# Shaping a nanobody against excinuclease ABC subunit C

The target is bacterial excinuclease ABC subunit C, a DNA repair protein, possibly represented here by a single domain.

Target sequence: MKNVHQYYVYILASKIRGTLYIGMTNDLQRRVYEHKMGITKGFTSKYGVNKLIYFETFKDVNEAIEREKRLKKWNRAWKIELFEKNNPSWQDLAKDWYDDILTD

Starting nanobody: EVQLVESGGGLVQAGGSLRLSCAASGFTISGHLATWYRQAPGKEREWVAAIFADGGAYYADSVKGRFTISRDNSKNTVYLQMNSLKPEDTAVYYCNVPALTASGRTETYWGQGTQVTVSS

The predicted pose of the binder on its target:
């Protein structure tokens, strides 16, 4: 079975109504793990922006790149309107993915 | 219908080996994190090992150096090779896959478990 190439554009939050971060990746579960562990230095590790509140899937990397660029240009209210449609409580979609891996 | 089915458990003497399999049907396991957990009678469920889609593997301290998690995406299966087994490894072993099922949607799948019994 061949690997299926999938691309993701995602939104992280620090907490309910907190700081937002938009990213793109071809391995969402690995990238969210890296954000939660603070493995890469940067904005998300410094401000604890590591809860996955939204994602979109793409088969075409260029469509994902274009979507990421558009979302980054949106104001905060538009981003919130987008994900609150299906996640009004800002639940971490990844909350149960890594429990024991994150603790050690 | 989505299913995860564990197999390969059994009775083995201490120092022995077993290989567990977690076969997925109804969805493609490639591209997903897969995790082995275990639960002994009267104890809380304990994670054992995890493997990301890229092959990156992580292990609980109690099994490092003895257990190896791997995947064969062509067989839609994740494995747990267990060497140098100890009586404290006795448990029901569960396969877990937190799947990305659609844009913005997730579903966590569990197998029914396979019993591993290690006698002294």

The site includes a helix bearing target L28, Q29, R30 and Y33, strand residues Y8, F55 and T57, and the stretch from W97 to I101. Numbering is sequential along each chain and follows no antibody scheme.

All structures and binding outcomes here are computed predictions, not measurements. Each candidate makes two swaps in the parent, the best binder so far.

## The CDR loops around the target's helix and strands

Do F52->A and G104->L cost anything in binding?

Result: Yes, predicted binding falls sharply. In the parent, F52 of CDR2 rests against target Q29, R30, Y33 and Y98, while G104 of CDR3 forms a backbone hydrogen bond with target F55. The candidate has no reliable pose. Alanine removes the ring and leucine may restrict the backbone, so either could be responsible.

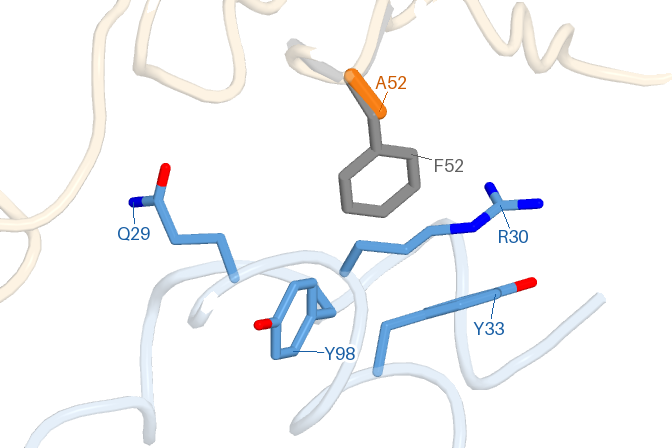
F52->A beside target Q29, R30, Y33 and Y98, with the old side chain gray, the new one orange and target residues blue. Only one of the repeated predictions is pictured each time, with dashes for its possible hydrogen bonds; the text counts only contacts that most of the models share.

Is binding better after F52->Q and R105->W, or not?

Result: It is predicted to be far worse, with no dependable placement. Polar glutamine probably cannot reproduce the phenyl ring's fit against target Y33 and Y98. However, binder R105 only grazes target F55, and a bulky tryptophan there may also interfere.

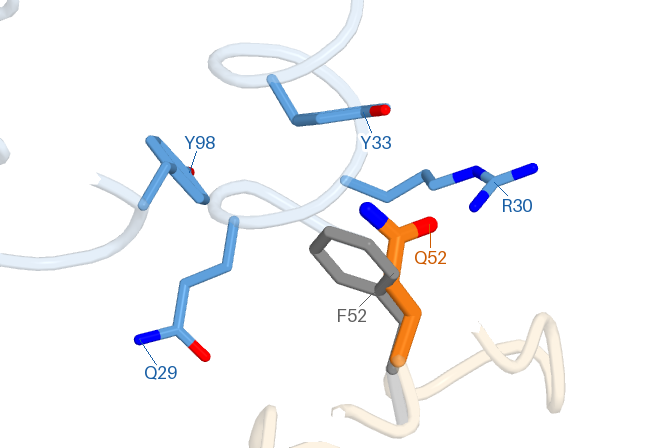
F52->Q beside target Q29, R30, Y33 and Y98.

Do R105->H and T106->I make a weaker or stronger partner?

Result: Much weaker, the prediction suggests. Binder H105 finds no steady contact, and position 106 moves from target F55 to W97. Elsewhere, binder L33 stops packing against target Q29 and W97, and binder Y58 loses its hydrogen bond to target R30. The disturbance seems to spread beyond CDR3.

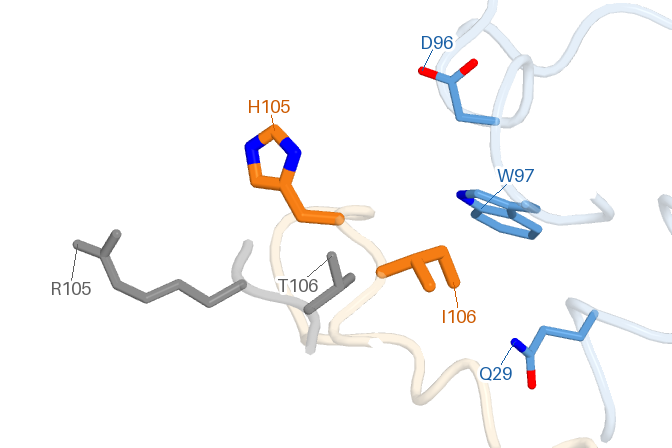
R105->H and T106->I with target Q29, D96 and W97.

What would you expect from F52->Y with L100->I?

Result: Expect much weaker binding. The parent's L100, in CDR3, nestles among target Y8, L28, Q29, F55 and W97, a largely hydrophobic pocket. Isoleucine branches closer to the backbone, and tyrosine adds a hydroxyl at 52. Either might spoil a close fit, but no trustworthy pose emerges.

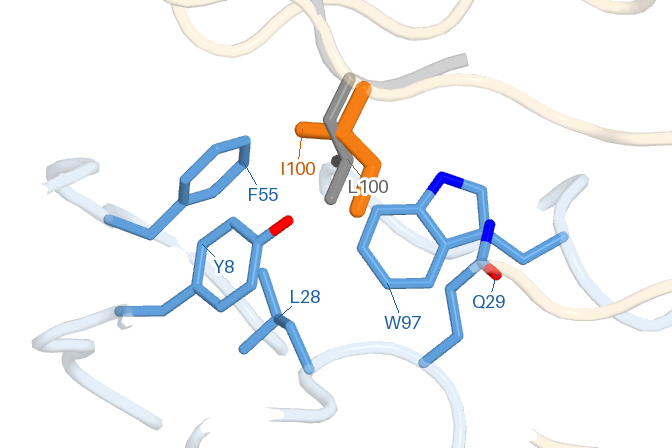
L100->I among target Y8, L28, Q29, F55 and W97.

Which tag fits G31->K with L100->Y: better, worse or tie?

Result: Worse, by a wide predicted margin, and without a convincing pose. Tyrosine may be too bulky or polar for the pocket that holds leucine. In CDR1, lysine adds length and charge where glycine only brushes target Q29.

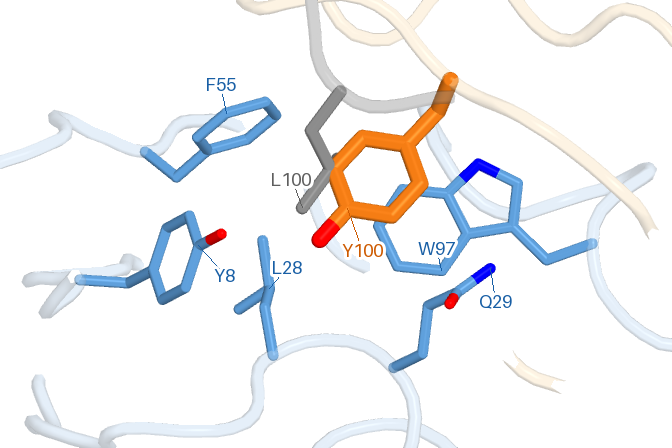
L100->Y among target Y8, L28, Q29, F55 and W97.

Should F52->L and S103->H go into affinity maturation?

Result: No, they seem to undermine predicted binding severely. The pose is uncertain. Leucine stays hydrophobic but lacks the flat face that F52 offers the target helix, while histidine may not preserve the hydrogen bond from binder S103 to the backbone of target T57.

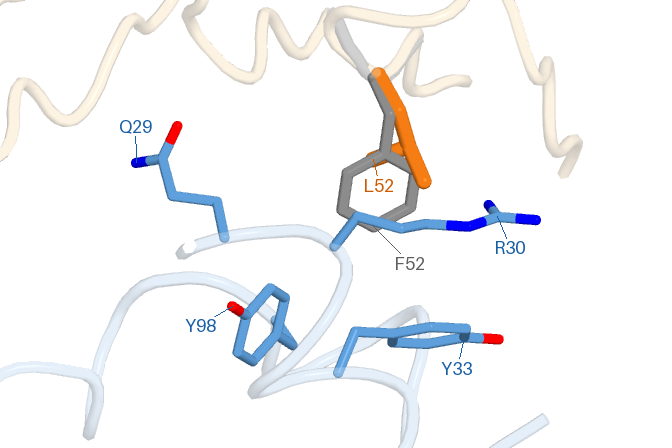
F52->L beside target Q29, R30, Y33 and Y98.

Is there a binding cost to L33->D and A102->V?

Result: Yes, a large predicted one, and the binder cannot be placed reliably. The parent's L33, in CDR1, lies against target Q29, W97 and Y98, where burying a charged aspartate would probably be costly. Binder A102 hardly meets target F55, though valine's effect cannot be separated out.

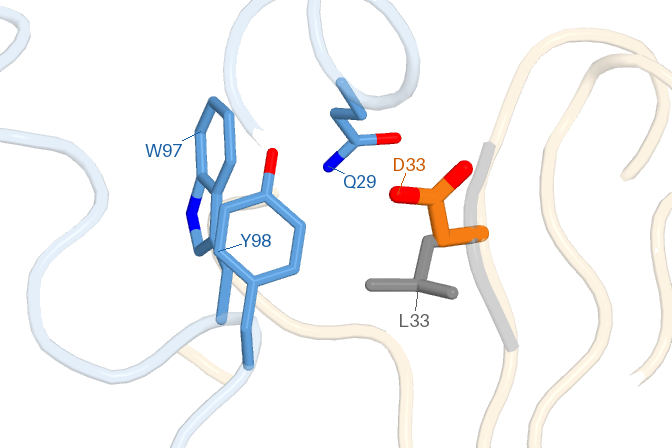
L33->D near target Q29, W97 and Y98.

Is binding better after T28->Y and L100->M, or not?

Result: Better, yes, as modelled. Binder T28 has no steady contact, whereas tyrosine reaches target M1 and V4. Methionine keeps leucine's neighbours, target Y8, L28, Q29, F55 and W97, although binder L33 loses its packing against target Q29 and W97. The gain may come from tyrosine's reach, methionine's flexibility or both. The two swaps carry forward in the new parent.

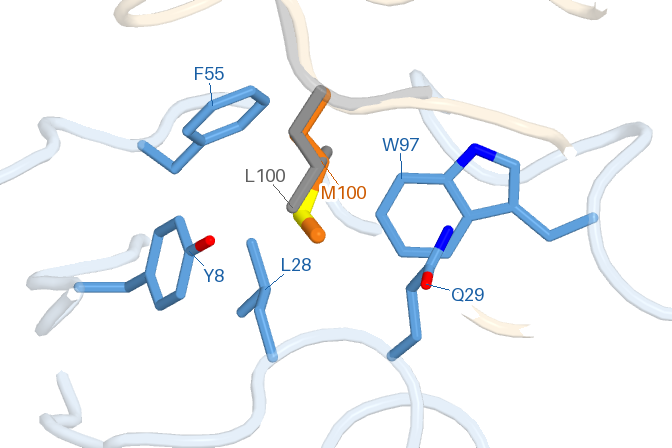
L100->M among target Y8, L28, Q29, F55 and W97.

## Around target D27, Q29 and R30

Is the candidate with L33->F and P98->T a weaker or stronger partner?

Result: Far weaker, by prediction. Binder F33 keeps contact with target Y98 and reaches I101, but threonine only skims target W97, where proline sits firmly. Both swapped positions lose their backbone hydrogen bonds to target Q29, a plausible cause. Binder D54 gains contacts with target D27 and R30, but framework Y37 and W47 let go of target D99 and D100.

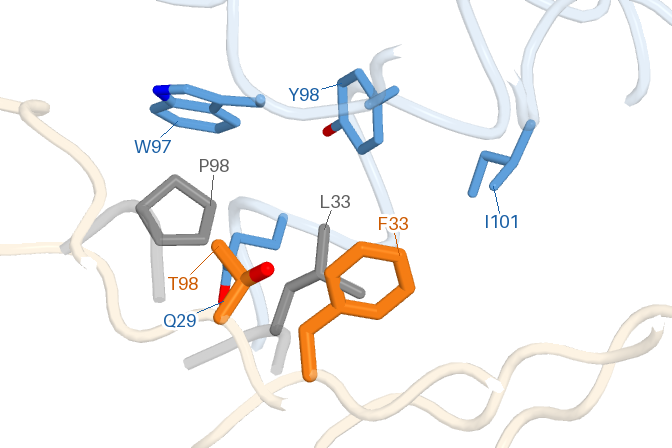
L33->F and P98->T with target Q29, W97, Y98 and I101.

What would you expect if D54->T and Y58->L were applied to CDR2?

Result: Expect stronger binding, probably. Binder D54 forms a salt bridge with target R30 but sits near target D27, another negative charge. Neutral threonine hydrogen-bonds to both, which plausibly relieves repulsion while keeping a polar link. Leucine at 58 stays against target Y33, giving up tyrosine's contacts with target R30 and I101.

Binder A53 and T106 also gain hydrogen bonds to target D27 and W97 respectively, while F52 loses some packing. Neither swap can take sole credit, and both join the parent.

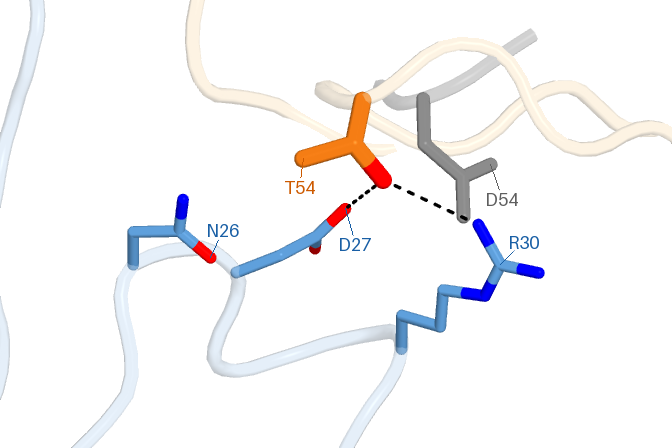
D54->T beside target N26, D27 and R30.

Better, worse or tie: how do L58->Y and M100->L fare?

Result: Worse, in predicted binding. Both restore starting residues and keep the parent's neighbours, target Y33 for position 58 and the hydrophobic pocket for 100. Binder A50 and F52 even gain packing, so the contacts do not explain the decline.

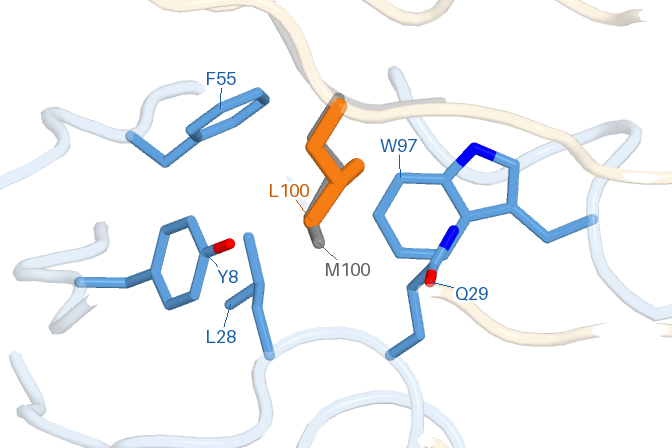
M100->L among target Y8, L28, Q29, F55 and W97.

Do G31->M and P98->Y belong in affinity maturation?

Result: No, computed binding drops steeply, and no credible pose is found. Binder G31 only skirts target Y8 and Q29, while P98 lies against target W97 and bonds through its backbone to target Q29. Larger side chains may crowd this area, and losing proline may loosen CDR3.

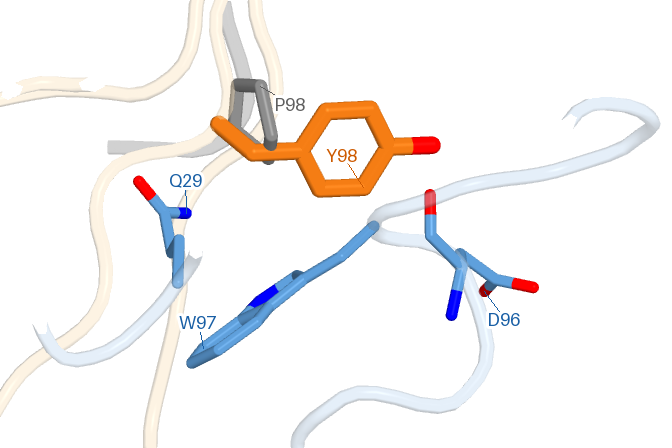
Binder P98->Y near target Q29, D96 and W97.

## CDR1, CDR2 and the rim of the site

Do L33->H and L58->F cost any binding?

Result: Yes, the predicted loss is large and the pose unresolved. In the parent, L33 meets target Q29 and Y98, and L58 meets target Y33. Histidine's polarity may suit the first spot poorly, and rigid rings may fit either spot less well than leucine.

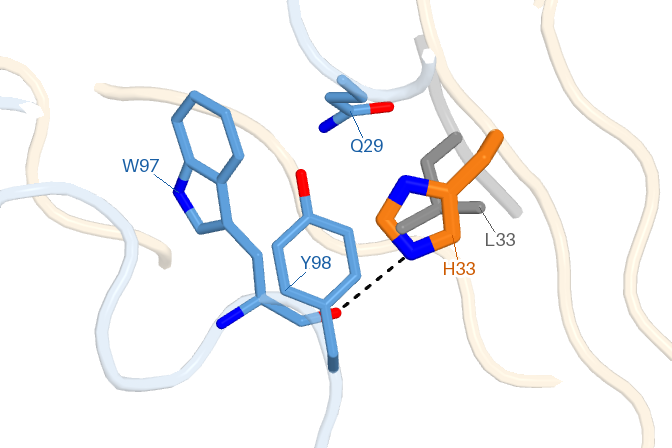
L33->H near target Q29, W97 and Y98.

Is binding better after H32->F and A102->P?

Result: Not better; it is predicted to be about the same. Before and after, binder position 32 only grazes target Q29, and 102 only grazes target T57. Such marginal contact may be why the swaps are tolerated. The parent stays.

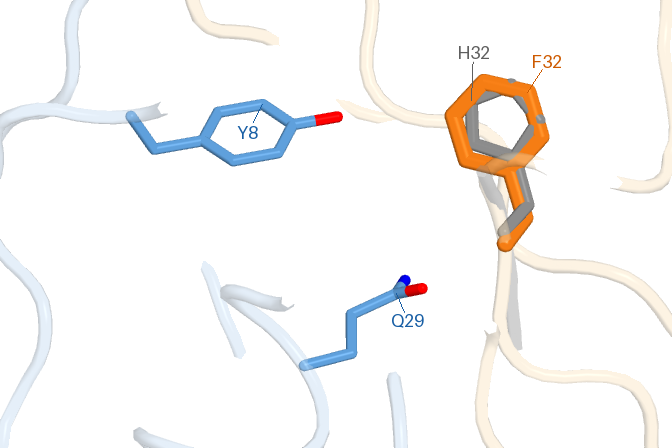
H32->F near target Y8 and Q29.

Do F52->L and L58->I give a weaker or stronger partner?

Result: Much weaker, it appears from the model, with no reliable pose. The parent's F52 covers target Q29, R30 and Y33, and its L58 also leans on target Y33. Both replacements are hydrophobic, which suggests that shape matters on this helix too.

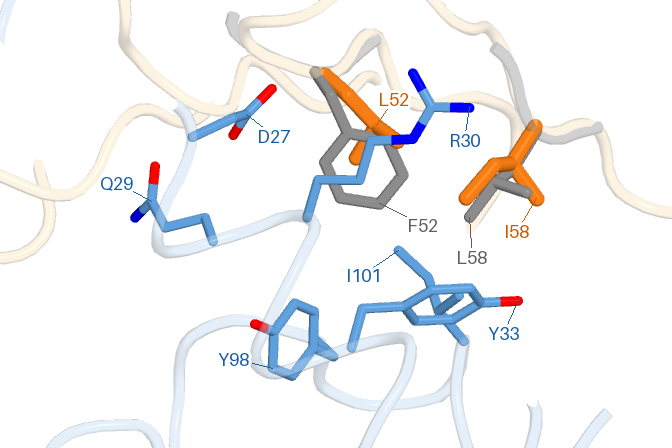
F52->L and L58->I with target D27, Q29, R30, Y33, Y98 and I101.

What would you expect from S30->F with L58->F?

Result: Expect much weaker binding. Binder S30 hydrogen-bonds to the backbone of target K2, whereas phenylalanine rests against target V4 instead. Framework N73 also loses its hydrogen bond to target N3. Binder F58 still meets target Y33, so the lost polar links are a plausible cause, though F58 may contribute.

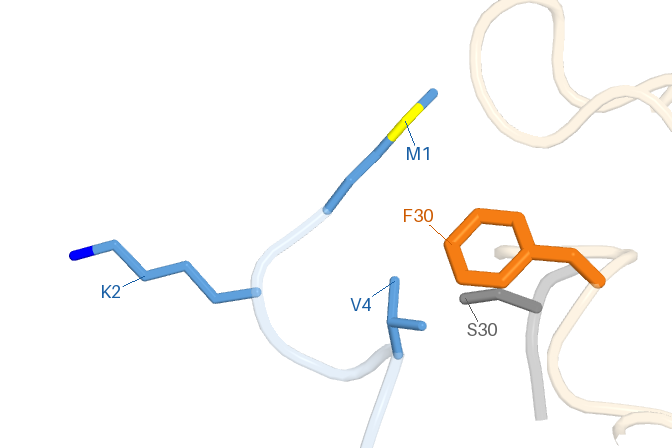
S30->F near target M1, K2 and V4.

## The whole interface

The best design carries T28->Y, D54->T, Y58->L and L100->M, and is predicted to bind far better than the start, in a confidently modelled complex.

Final nanobody: EVQLVESGGGLVQAGGSLRLSCAASGFYISGHLATWYRQAPGKEREWVAAIFATGGALYADSVKGRFTISRDNSKNTVYLQMNSLKPEDTAVYYCNVPAMTASGRTETYWGQGTQVTVSS

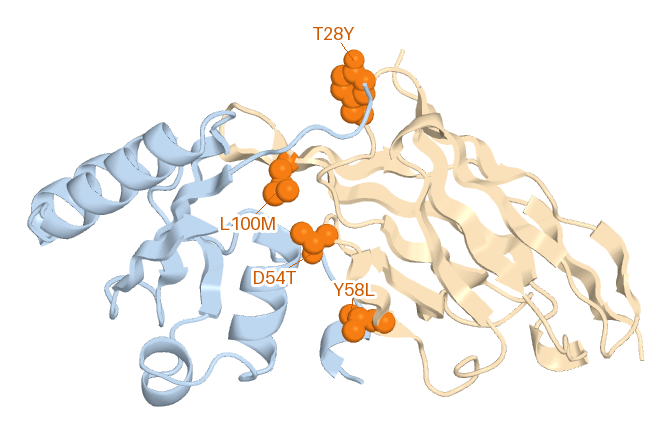
The final complex, with the target pale blue, the binder pale orange and side chains that differ from the start as orange spheres.

Because swaps come in pairs, preferences at single positions are inferences. The predictions favor flexible, hydrophobic methionine at binder 100, among target Y8, L28, F55 and W97. Along the target helix, they favor phenylalanine at 52, leucine at 58, and small, neutral, hydrogen-bonding threonine at 54, beside target D27 and R30.

They also favor keeping binder L33 and P98, whose backbones hold target Q29, and S30, which bonds to target K2. Framework Y37, R45 and W47 meet target D99 to I101 but are never varied. Binder Y28 accompanies a gain, yet is not among the final interface contacts.

The predictions argue against replacing binder F52 or P98, putting charge or rings at 33, and using isoleucine or tyrosine at 100. They likewise discourage phenylalanine at 30 or 58, isoleucine at 58, and a negative charge beside target D27.